Student: The target is the CS1 type fimbrial major subunit from Pinirhizobacter, possibly just one domain of it: MKNHLVAACIVAILSTTGANAAPVRQTIDVSVTVPAETFYVKPQLGWPQSPIQIAYDPVAKSFDTYKLALQVKNTVKNVTAELAFDPVLTEDNSAQTLALAVSIGGKKLDQTPVPIHTKDPNEKVYQLEITSDVKAPKVGNYLGSVSLVFDEVDPPVPEKP

The starting design is a 63-residue minibinder: DDYNFYYFPEFRTPKGPVIVIYAGARTEESFRREEERIVEELSRRYGMDRERLREVLERFRRQ

Structure prediction before any mutation:
């Protein structure tokens, strides 16, 4: 996997091609490993390329669930997730709202930190799920966003009971 | 090539990385309206620089 520092190193490799009097010697740096960040969160199959849609099924009387597999790595600390703001969509032409339900790895999120990952030398995959538990939603065209903020916390020293 | 750098903010909040997922925004106008809301809320809650936030969100806005 590559990161933004790898891209900078690729640029530096290109700049070494200016020698004129001898065969160009290019060292392909097969080990430009910017030390992998000890902490990252990214989608397994890429970010959604368009706004997500969460359809209501009036026969099932439930919303579909949008799912996104997240790769989370933190080799030294645990990870928490929180919502930056309440996950509420607003109808385009009215003051109607639609509250969403957001979870990662089956743990419901809100604006307080929720533990989602225990430190691990390996990357782990967690399912981000976005749906709504509203029972009788009014018909409408609802817009908004979900903003997730991740933080790391020390796990090796438990809080004293 | 996997350009993961362009999907994660290159800077962190005081807490860590941020993921933004849009729902239902279908026009350029409604998309920009939500971007302004995100910038305001993240700046207010986490003290993030608005101009930097706009740059990052604009990078993600591409299709």
């Amino acid at each position: 996997m590559k990161n933004h520092l790898v891209a900078a190193c690729i640029v530096a490799i290109l700049s070494t091609t200016g020698a004129n009097a001898a065969p160009v010697r290019q060292t392909i740096d097969v080990s430009v490993t910017v030390p992998a960040e000890t902490f990252y969160v990214k989608p397994q199959l890429g970010w959604p390329q368009s706004p997500i849609q969460i359809a209501y099924d009036p026969v099932a009387k439930s919303f579909d669930t949008y799912k996104l597999a997240l790769q989370v790595k933190n080799t030294v600390k645990n990870v928490t997730a929180e919502l930056a703001f309440d996950p509420v969509l607003t109808e385009d032409n009215s003051a109607q709202t639609l509250a969403l339900a957001v979870s990662i790895g089956g743990k419901k999120l809100d604006q307080t930190p929720v533990p989602i990952h225990t430190k691990d030398p390996n990357e782990k995959v967690y399912q981000l799920e976005i749906t709504s538990d509203v029972k009788a939603p009014k018909v409408g065209n609802y817009l908004g966003s979900v903003s997730l903020v991740f933080d790391e916390v020390d796990p090796p020293v438990p809080e004293k009971p | 090539d996997d350009y993961n750098f362009y999907y994660f903010p290159e800077f962190r909040t005081p807490k860590g990385p941020v993921i933004v997922i849009y729902a239902g925004a279908r026009t350029e106008e409604s998309f920009r309206r939500e971007e302004e809301r995100i910038v305001e809320e993240l700046s207010r809650r986490y003290g993030m620089d608005r101009e930097r936030l706009r740059e990052v969100l604009e990078r993600f806005r591409r299709q």

How does it sit?

Tutor: All structures and binding outcomes here come from computed models, with nothing measured. The binder's second strand pairs with the target strand from Gly144 to Phe150, pressing binder Ile19 and Ile21 against hydrophobic residues. The binder's helix lies across target Ala84, Phe85 and Ser145, with binder Arg45 and Tyr46 reaching target Glu82.

Student: Take the binder swaps F8L and R45K. Phe8 has no steady contact, while Arg45 forms a salt bridge with target Glu82 and hydrogen bonds with Ala84 and Gln111.

Tutor: Predicted binding is about the same, so the start remains the incumbent, the best design so far. Leu8 grazes target Trp47. Lys45 keeps the salt bridge and similar hydrogen bonds, suggesting that either positive side chain serves.

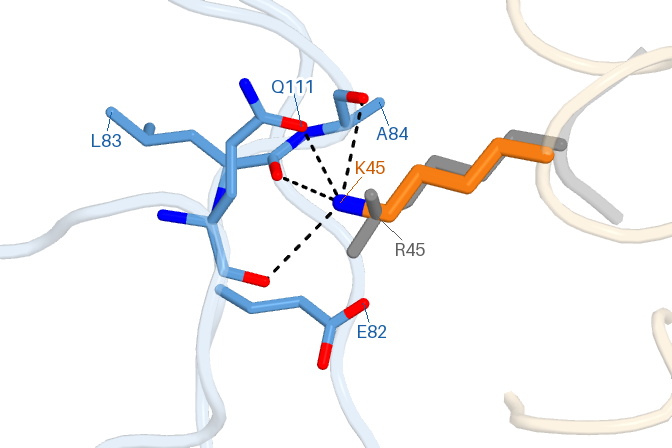
R45K beside target Glu82, Leu83, Ala84 and Gln111, with the old side chain gray, the new one orange and target residues blue. Each close-up shows one of several predicted models, with close polar atoms joined by dashes; the text follows the consensus of the predictions, so the two can differ.

Student: What about I21M with Y46H? Ile21 rests against target Ile52 and Ile130; Tyr46 hydrogen-bonds to target Glu82 and covers Ala84 and Val149.

Tutor: This mutant's predicted binding is much weaker, and it finds no reliable placement. Methionine may brace the strand less well than branched isoleucine, or histidine may cover too little surface.

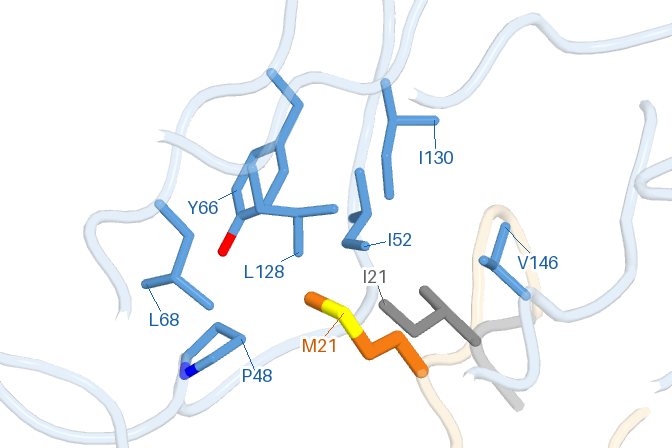
I21M among target Ile52, Leu68, Ile130 and Val146.

Student: And I21F with Y22E? Ile21 has those same contacts, and Tyr22 makes a backbone hydrogen bond with target Ile52.

Tutor: Much weaker predicted binding results, with an uncertain pose. A ring might crowd the site, or a charge might sit badly near hydrophobic residues.

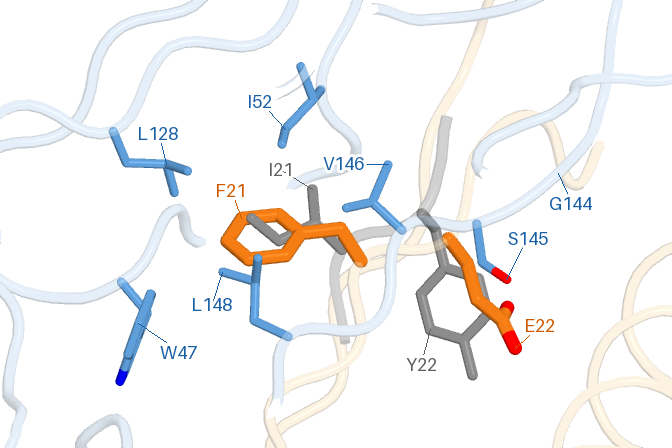
I21F and Y22E near target Trp47, Ile52, Val146 and Leu148.

Student: Suppose Y22T comes with E34Y. Tyr22 has that backbone bond, and Glu34 touches target Gly144 and hydrogen-bonds to Ser145.

Tutor: Predicted binding is weaker, and the placement is unclear. Tyrosine probably cannot reproduce the carboxylate's hydrogen bonds, though losing the ring at binder position 22 could also matter.

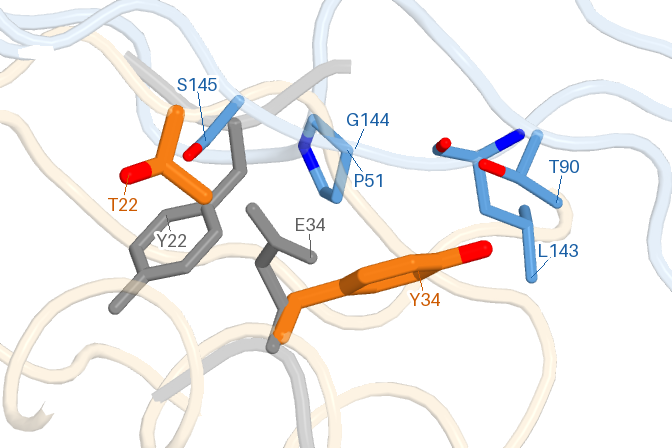
E34Y and Y22T, laid onto the earlier pose, near target Pro51, Gly144 and Ser145.

Student: How do Y6F and V18I fare? Tyr6 has no regular partner, and Val18 lies against target Val149.

Tutor: They give stronger predicted binding, and both carry forward in a new incumbent. The pose shifts: Phe6 meets target Pro48, Ile18 stays on Val149, and binder Lys15 loses its salt bridge to target Asp151. Added hydrophobic contact may explain the gain, but neither swap is isolated.

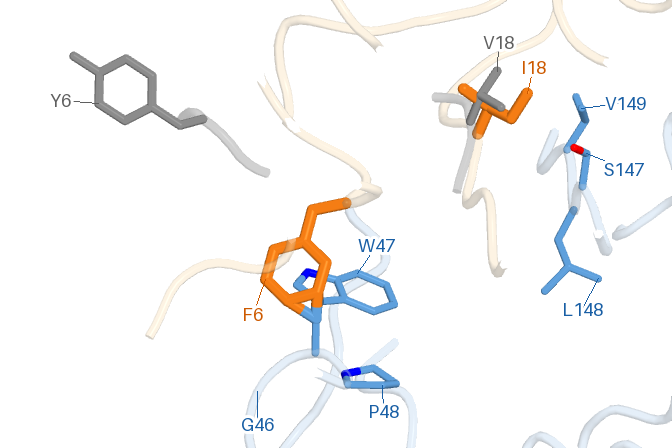
Y6F and V18I near target Pro48 and Val149, with the old binder laid onto the new pose.

Student: Consider Y7I, I18M and E34T. Tyr7 brushes target Trp47, Ile18 touches Val149, and Glu34 bonds to Ser145.

Tutor: Predicted binding becomes much weaker, with no dependable pose. Threonine may be too short to reach target Ser145, although the other swaps could contribute.

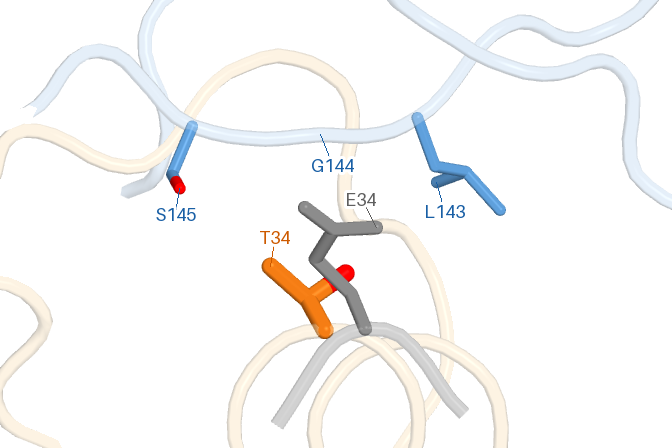
E34T beside target Leu143, Gly144 and Ser145.

Student: What of Y3M, A23F and E41D? Tyr3 has no lasting contact, Ala23 touches target Leu89 and bonds to the Gly144 backbone, and Glu41 leans on target Phe85.

Tutor: The prediction is much weaker binding, without a settled arrangement. Phenylalanine may not fit where alanine tucks in, and the shorter aspartate may lose contact with target Phe85.

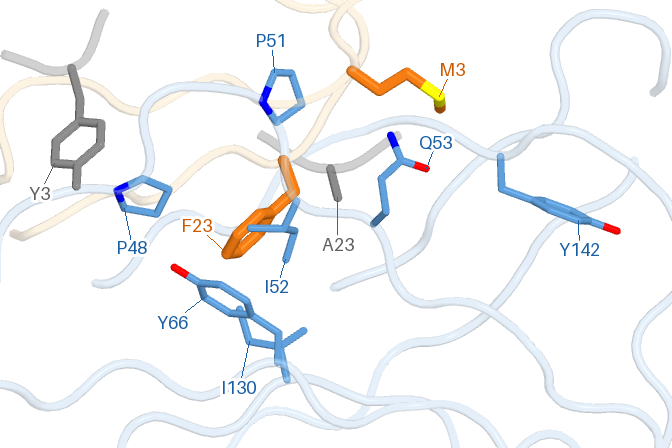
A23F and Y3M, laid onto the earlier pose, near target Pro51, Ile52 and Tyr142.

Student: Now F8V, P17K and Y22F. Phe8 has no steady partner, Pro17 contacts target Phe39 and Phe150, and Tyr22 skims target Ile52, Gly144 and Ser145.

Tutor: Predicted binding is stronger, so all three enter the incumbent. Val8 meets target Trp47 and Pro48, and Lys17 forms a salt bridge with target Asp151. The strand pairing shifts, placing Phe22 among target Trp47, Ile52, Leu68, Leu128, Val146 and Leu148. A ring without a hydroxyl plausibly suits that oily groove, but the credit cannot be divided.

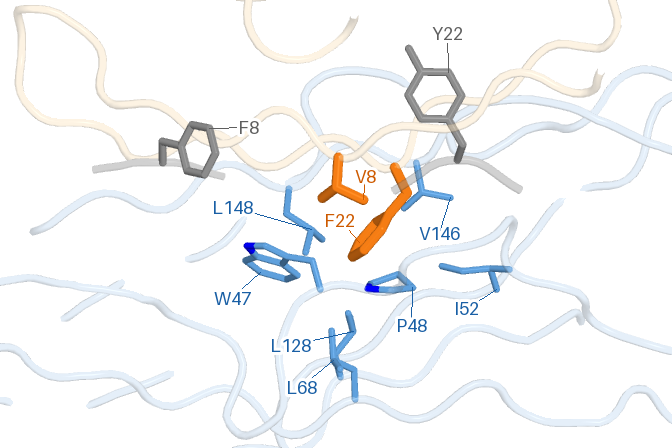
Y22F and F8V with target Trp47, Pro48, Ile52, Val146 and Leu148.

Student: What happens with I21A and Y46P? Ile21 now touches target Ser147, and Tyr46 contacts target Glu82, Ala84 and Val149.

Tutor: The pair makes predicted binding much weaker and leaves the pose undetermined. Alanine removes packing surface, while proline cannot donate tyrosine's hydrogen bond and may distort the helix.

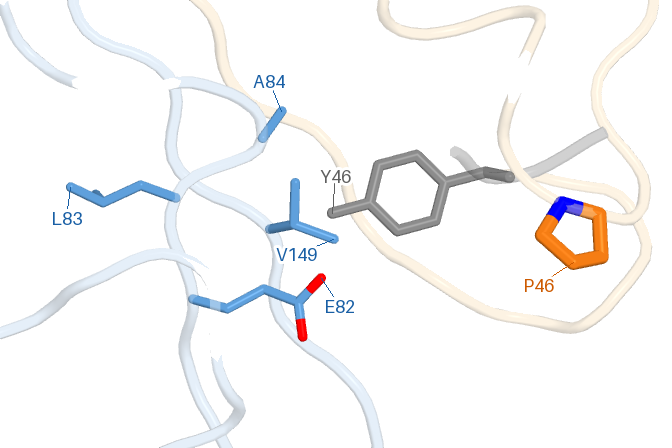
Y46P, laid onto the earlier pose, beside target Glu82, Ala84 and Val149.

Student: And I19Y with E41W? Ile19 sits against target Val149, and Glu41 against target Phe85.

Tutor: Here predicted binding is much weaker. In a shifted pose, Tyr19 reaches target Phe39, Tyr40, Val41 and Phe150, and Trp41 spreads over target Glu82, Ala84, Phe85 and Val149. Binder Phe6, however, loses target Gln49, Ser50 and Pro51. The bulky rings may gain local contact at the expense of the overall fit.

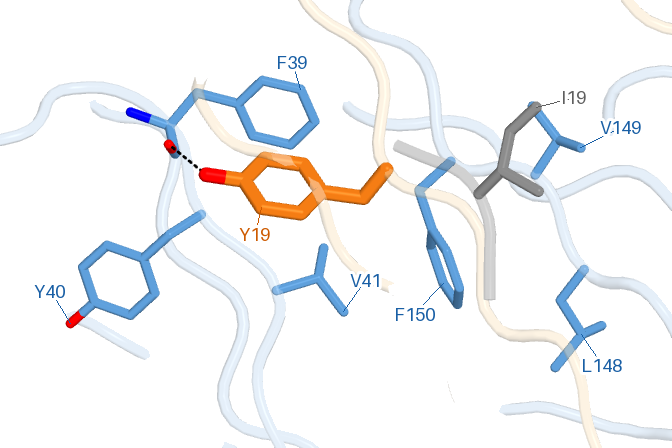
I19Y beside target Phe39, Tyr40, Val41 and Phe150.

Student: Take I18Y, I19V and R45E. Ile18 contacts target Phe39, Tyr40, Val41 and Phe150, Ile19 touches Val149, and Arg45 pairs with Glu82.

Tutor: Weaker binding is predicted. Tyr18 keeps only target Val41 and Phe150, while Val19 stays on Val149. Glu45 loses the salt bridge and hydrogen bonds, and repulsion from target Glu82 is a likely contributor.

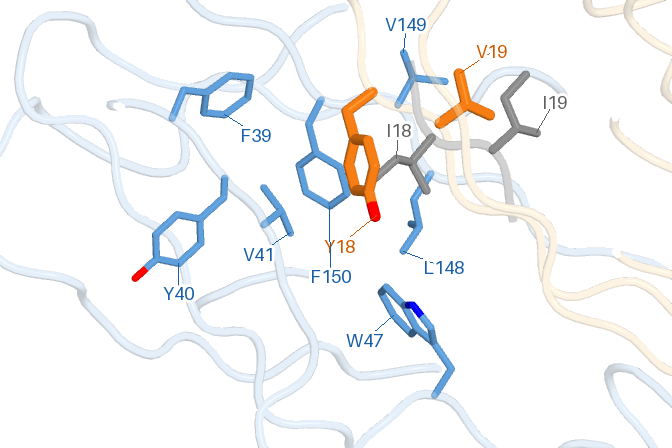
I18Y and I19V near target Phe39, Val41, Val149 and Phe150.

Student: What about R45K with D49S? Arg45 engages target Glu82, Ala84 and Gln111, and Asp49 has no regular contact.

Tutor: Predicted binding is essentially unchanged, and the incumbent stays. Ser49 finds no steady partner, while Lys45 holds target Glu82 and Gln111. Again, the positive charge seems to matter more than which residue supplies it.

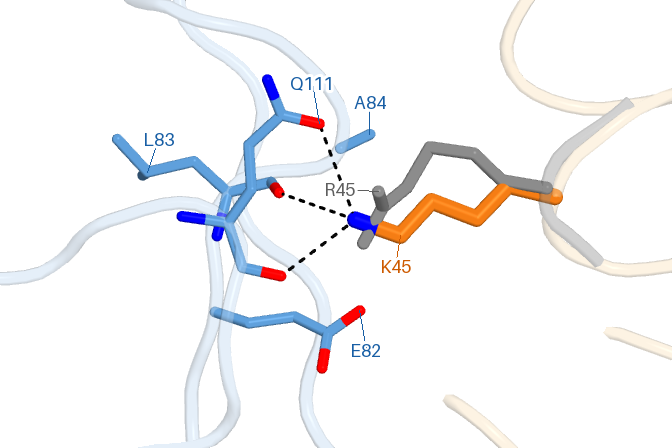
R45K with target Glu82, Leu83, Ala84 and Gln111.

Student: Consider F6L, I19L and Y46H. Phe6 lies along target Pro48 to Pro51, Ile19 touches Val149, and Tyr46 contacts Glu82, Ala84 and Val149.

Tutor: This combination has much weaker predicted binding. The pose moves, Leu6 leaves the target loop, and Leu19 only grazes target Leu148 and Val149. His46 keeps the hydrogen bond to target Glu82 but loses Ala84. Poorer packing at any of these sites could be responsible.

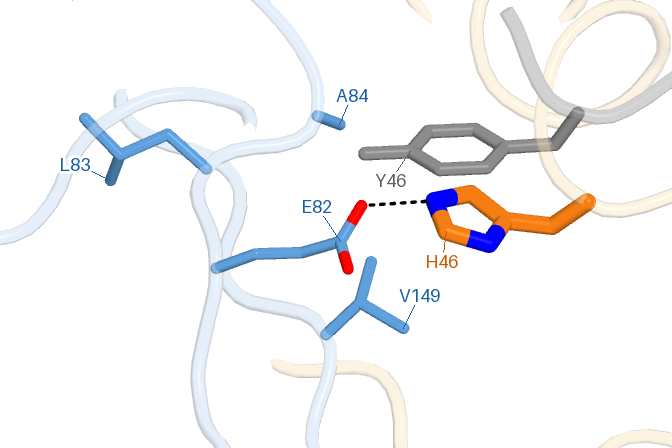
Y46H beside target Glu82, Ala84 and Val149.

Student: How about R26K and I38V? Arg26 touches target Leu143 and forms a salt bridge with Asp92, and Ile38 rests on target Phe85.

Tutor: Predicted binding comes out stronger, and both swaps join the incumbent. Lys26 merely brushes target Gln53, and Val38 skims Phe85 and Ser145, so their own contacts don't explain it. The pose shifts: binder Tyr3 gains target Ser50, and binder Lys17 trades target Asp151 for backbone bonds with Val41 and Phe150. The strand returns to its starting register, which may seat it better.

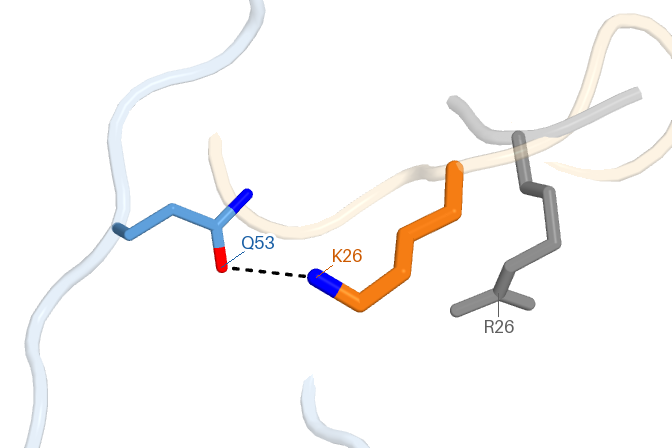
R26K near target Gln53, with the old binder laid onto the new pose.

Student: And G24T with K26R? Gly24 makes a backbone bond with target Ile52, and Lys26 lightly touches target Gln53.

Tutor: Binding is predicted to be much weaker. Thr24 meets target Pro51, Leu143 and Gly144, and Arg26 restores the salt bridge to target Asp92. Binder Lys17 slips back to target Asp151, losing its backbone bonds. A side chain replacing glycine may displace the strand, or the arginine may favor the other register.

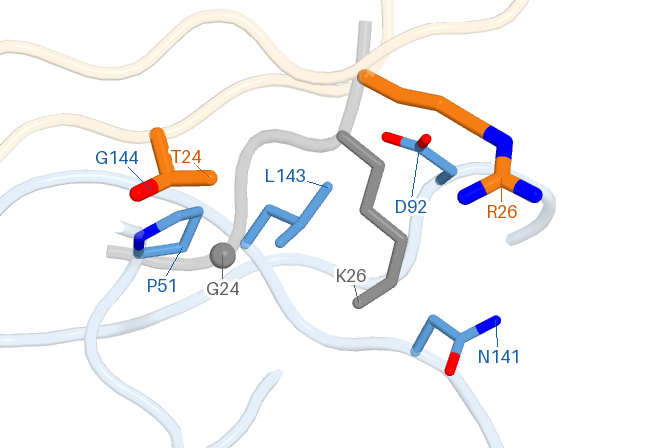
G24T and K26R near target Pro51, Asp92 and Leu143, with the old binder laid onto the new pose.

Student: What about F6V and I19H? Phe6 covers target Pro48 to Pro51, while Ile19 now contacts target Trp47 and Phe150 and bonds to the Leu148 backbone.

Tutor: They leave predicted binding much weaker. Val6 retains only target Ser50 and Pro51, His19 moves to target Val149, and binder Lys17 again loses its backbone bonds. Valine probably covers too little of the loop, and polar histidine may suit the hydrophobic groove poorly.

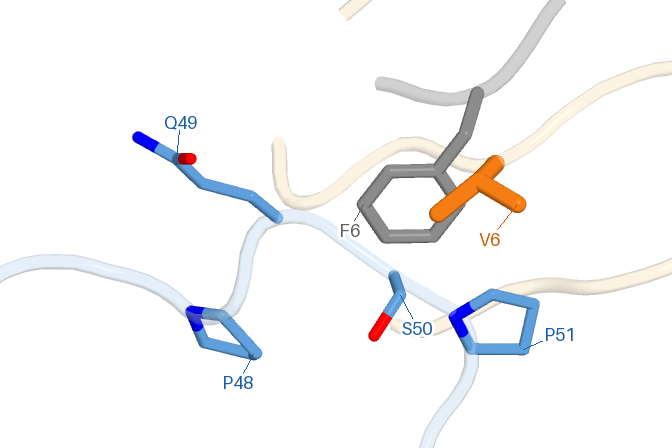
F6V beside target Pro48, Gln49, Ser50 and Pro51.

Student: Which design is best overall?

Tutor: The incumbent carrying Y6F, F8V, P17K, V18I, Y22F, R26K and I38V has much stronger predicted binding than the start and a confidently modelled interface. Its sequence is: DDYNFFYVPEFRTPKGKIIVIFAGAKTEESFRREEERVVEELSRRYGMDRERLREVLERFRRQ

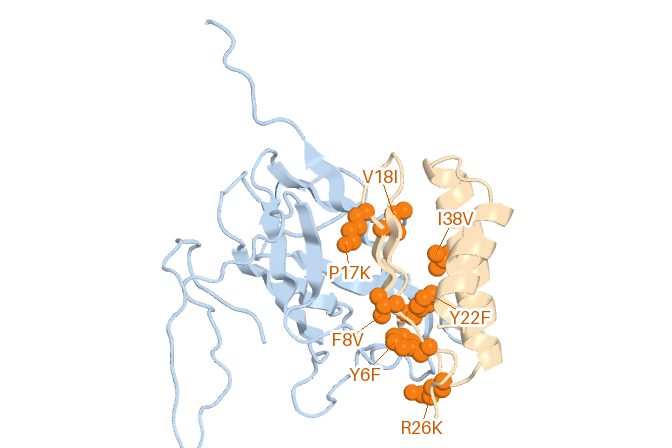
The final complex, with the target pale blue, the binder pale orange and side chains that differ from the start as orange spheres.

Student: So what does this target want?

Tutor: The predictions favor a binder strand whose backbone pairs with target Gly144 to Phe150 and with Ile52. Along it, they favor isoleucines at binder positions 18, 19 and 21, against target Val149, Phe150, Trp47 and Ile52, followed by phenylalanine at 22, alanine at 23 and glycine at 24. Binder Phe6 and Val8 supply hydrophobic cover for the target's Trp47 to Pro51 loop.

On the binder's helix, they favor Glu34 for target Ser145, Glu41 against target Phe85, and arginine or lysine at 45 with Tyr46 for target Glu82 and Ala84.

They disfavor an acid at binder position 45, smaller side chains at 6 and 46, added bulk at 23 and 24, and replacing Ile19, Ile21 or Glu34. Because the swaps come in groups, each preference is an inference. Avoid chasing contacts for their own sake, since an extra ring or salt bridge can accompany a shifted pose and weaker predicted binding.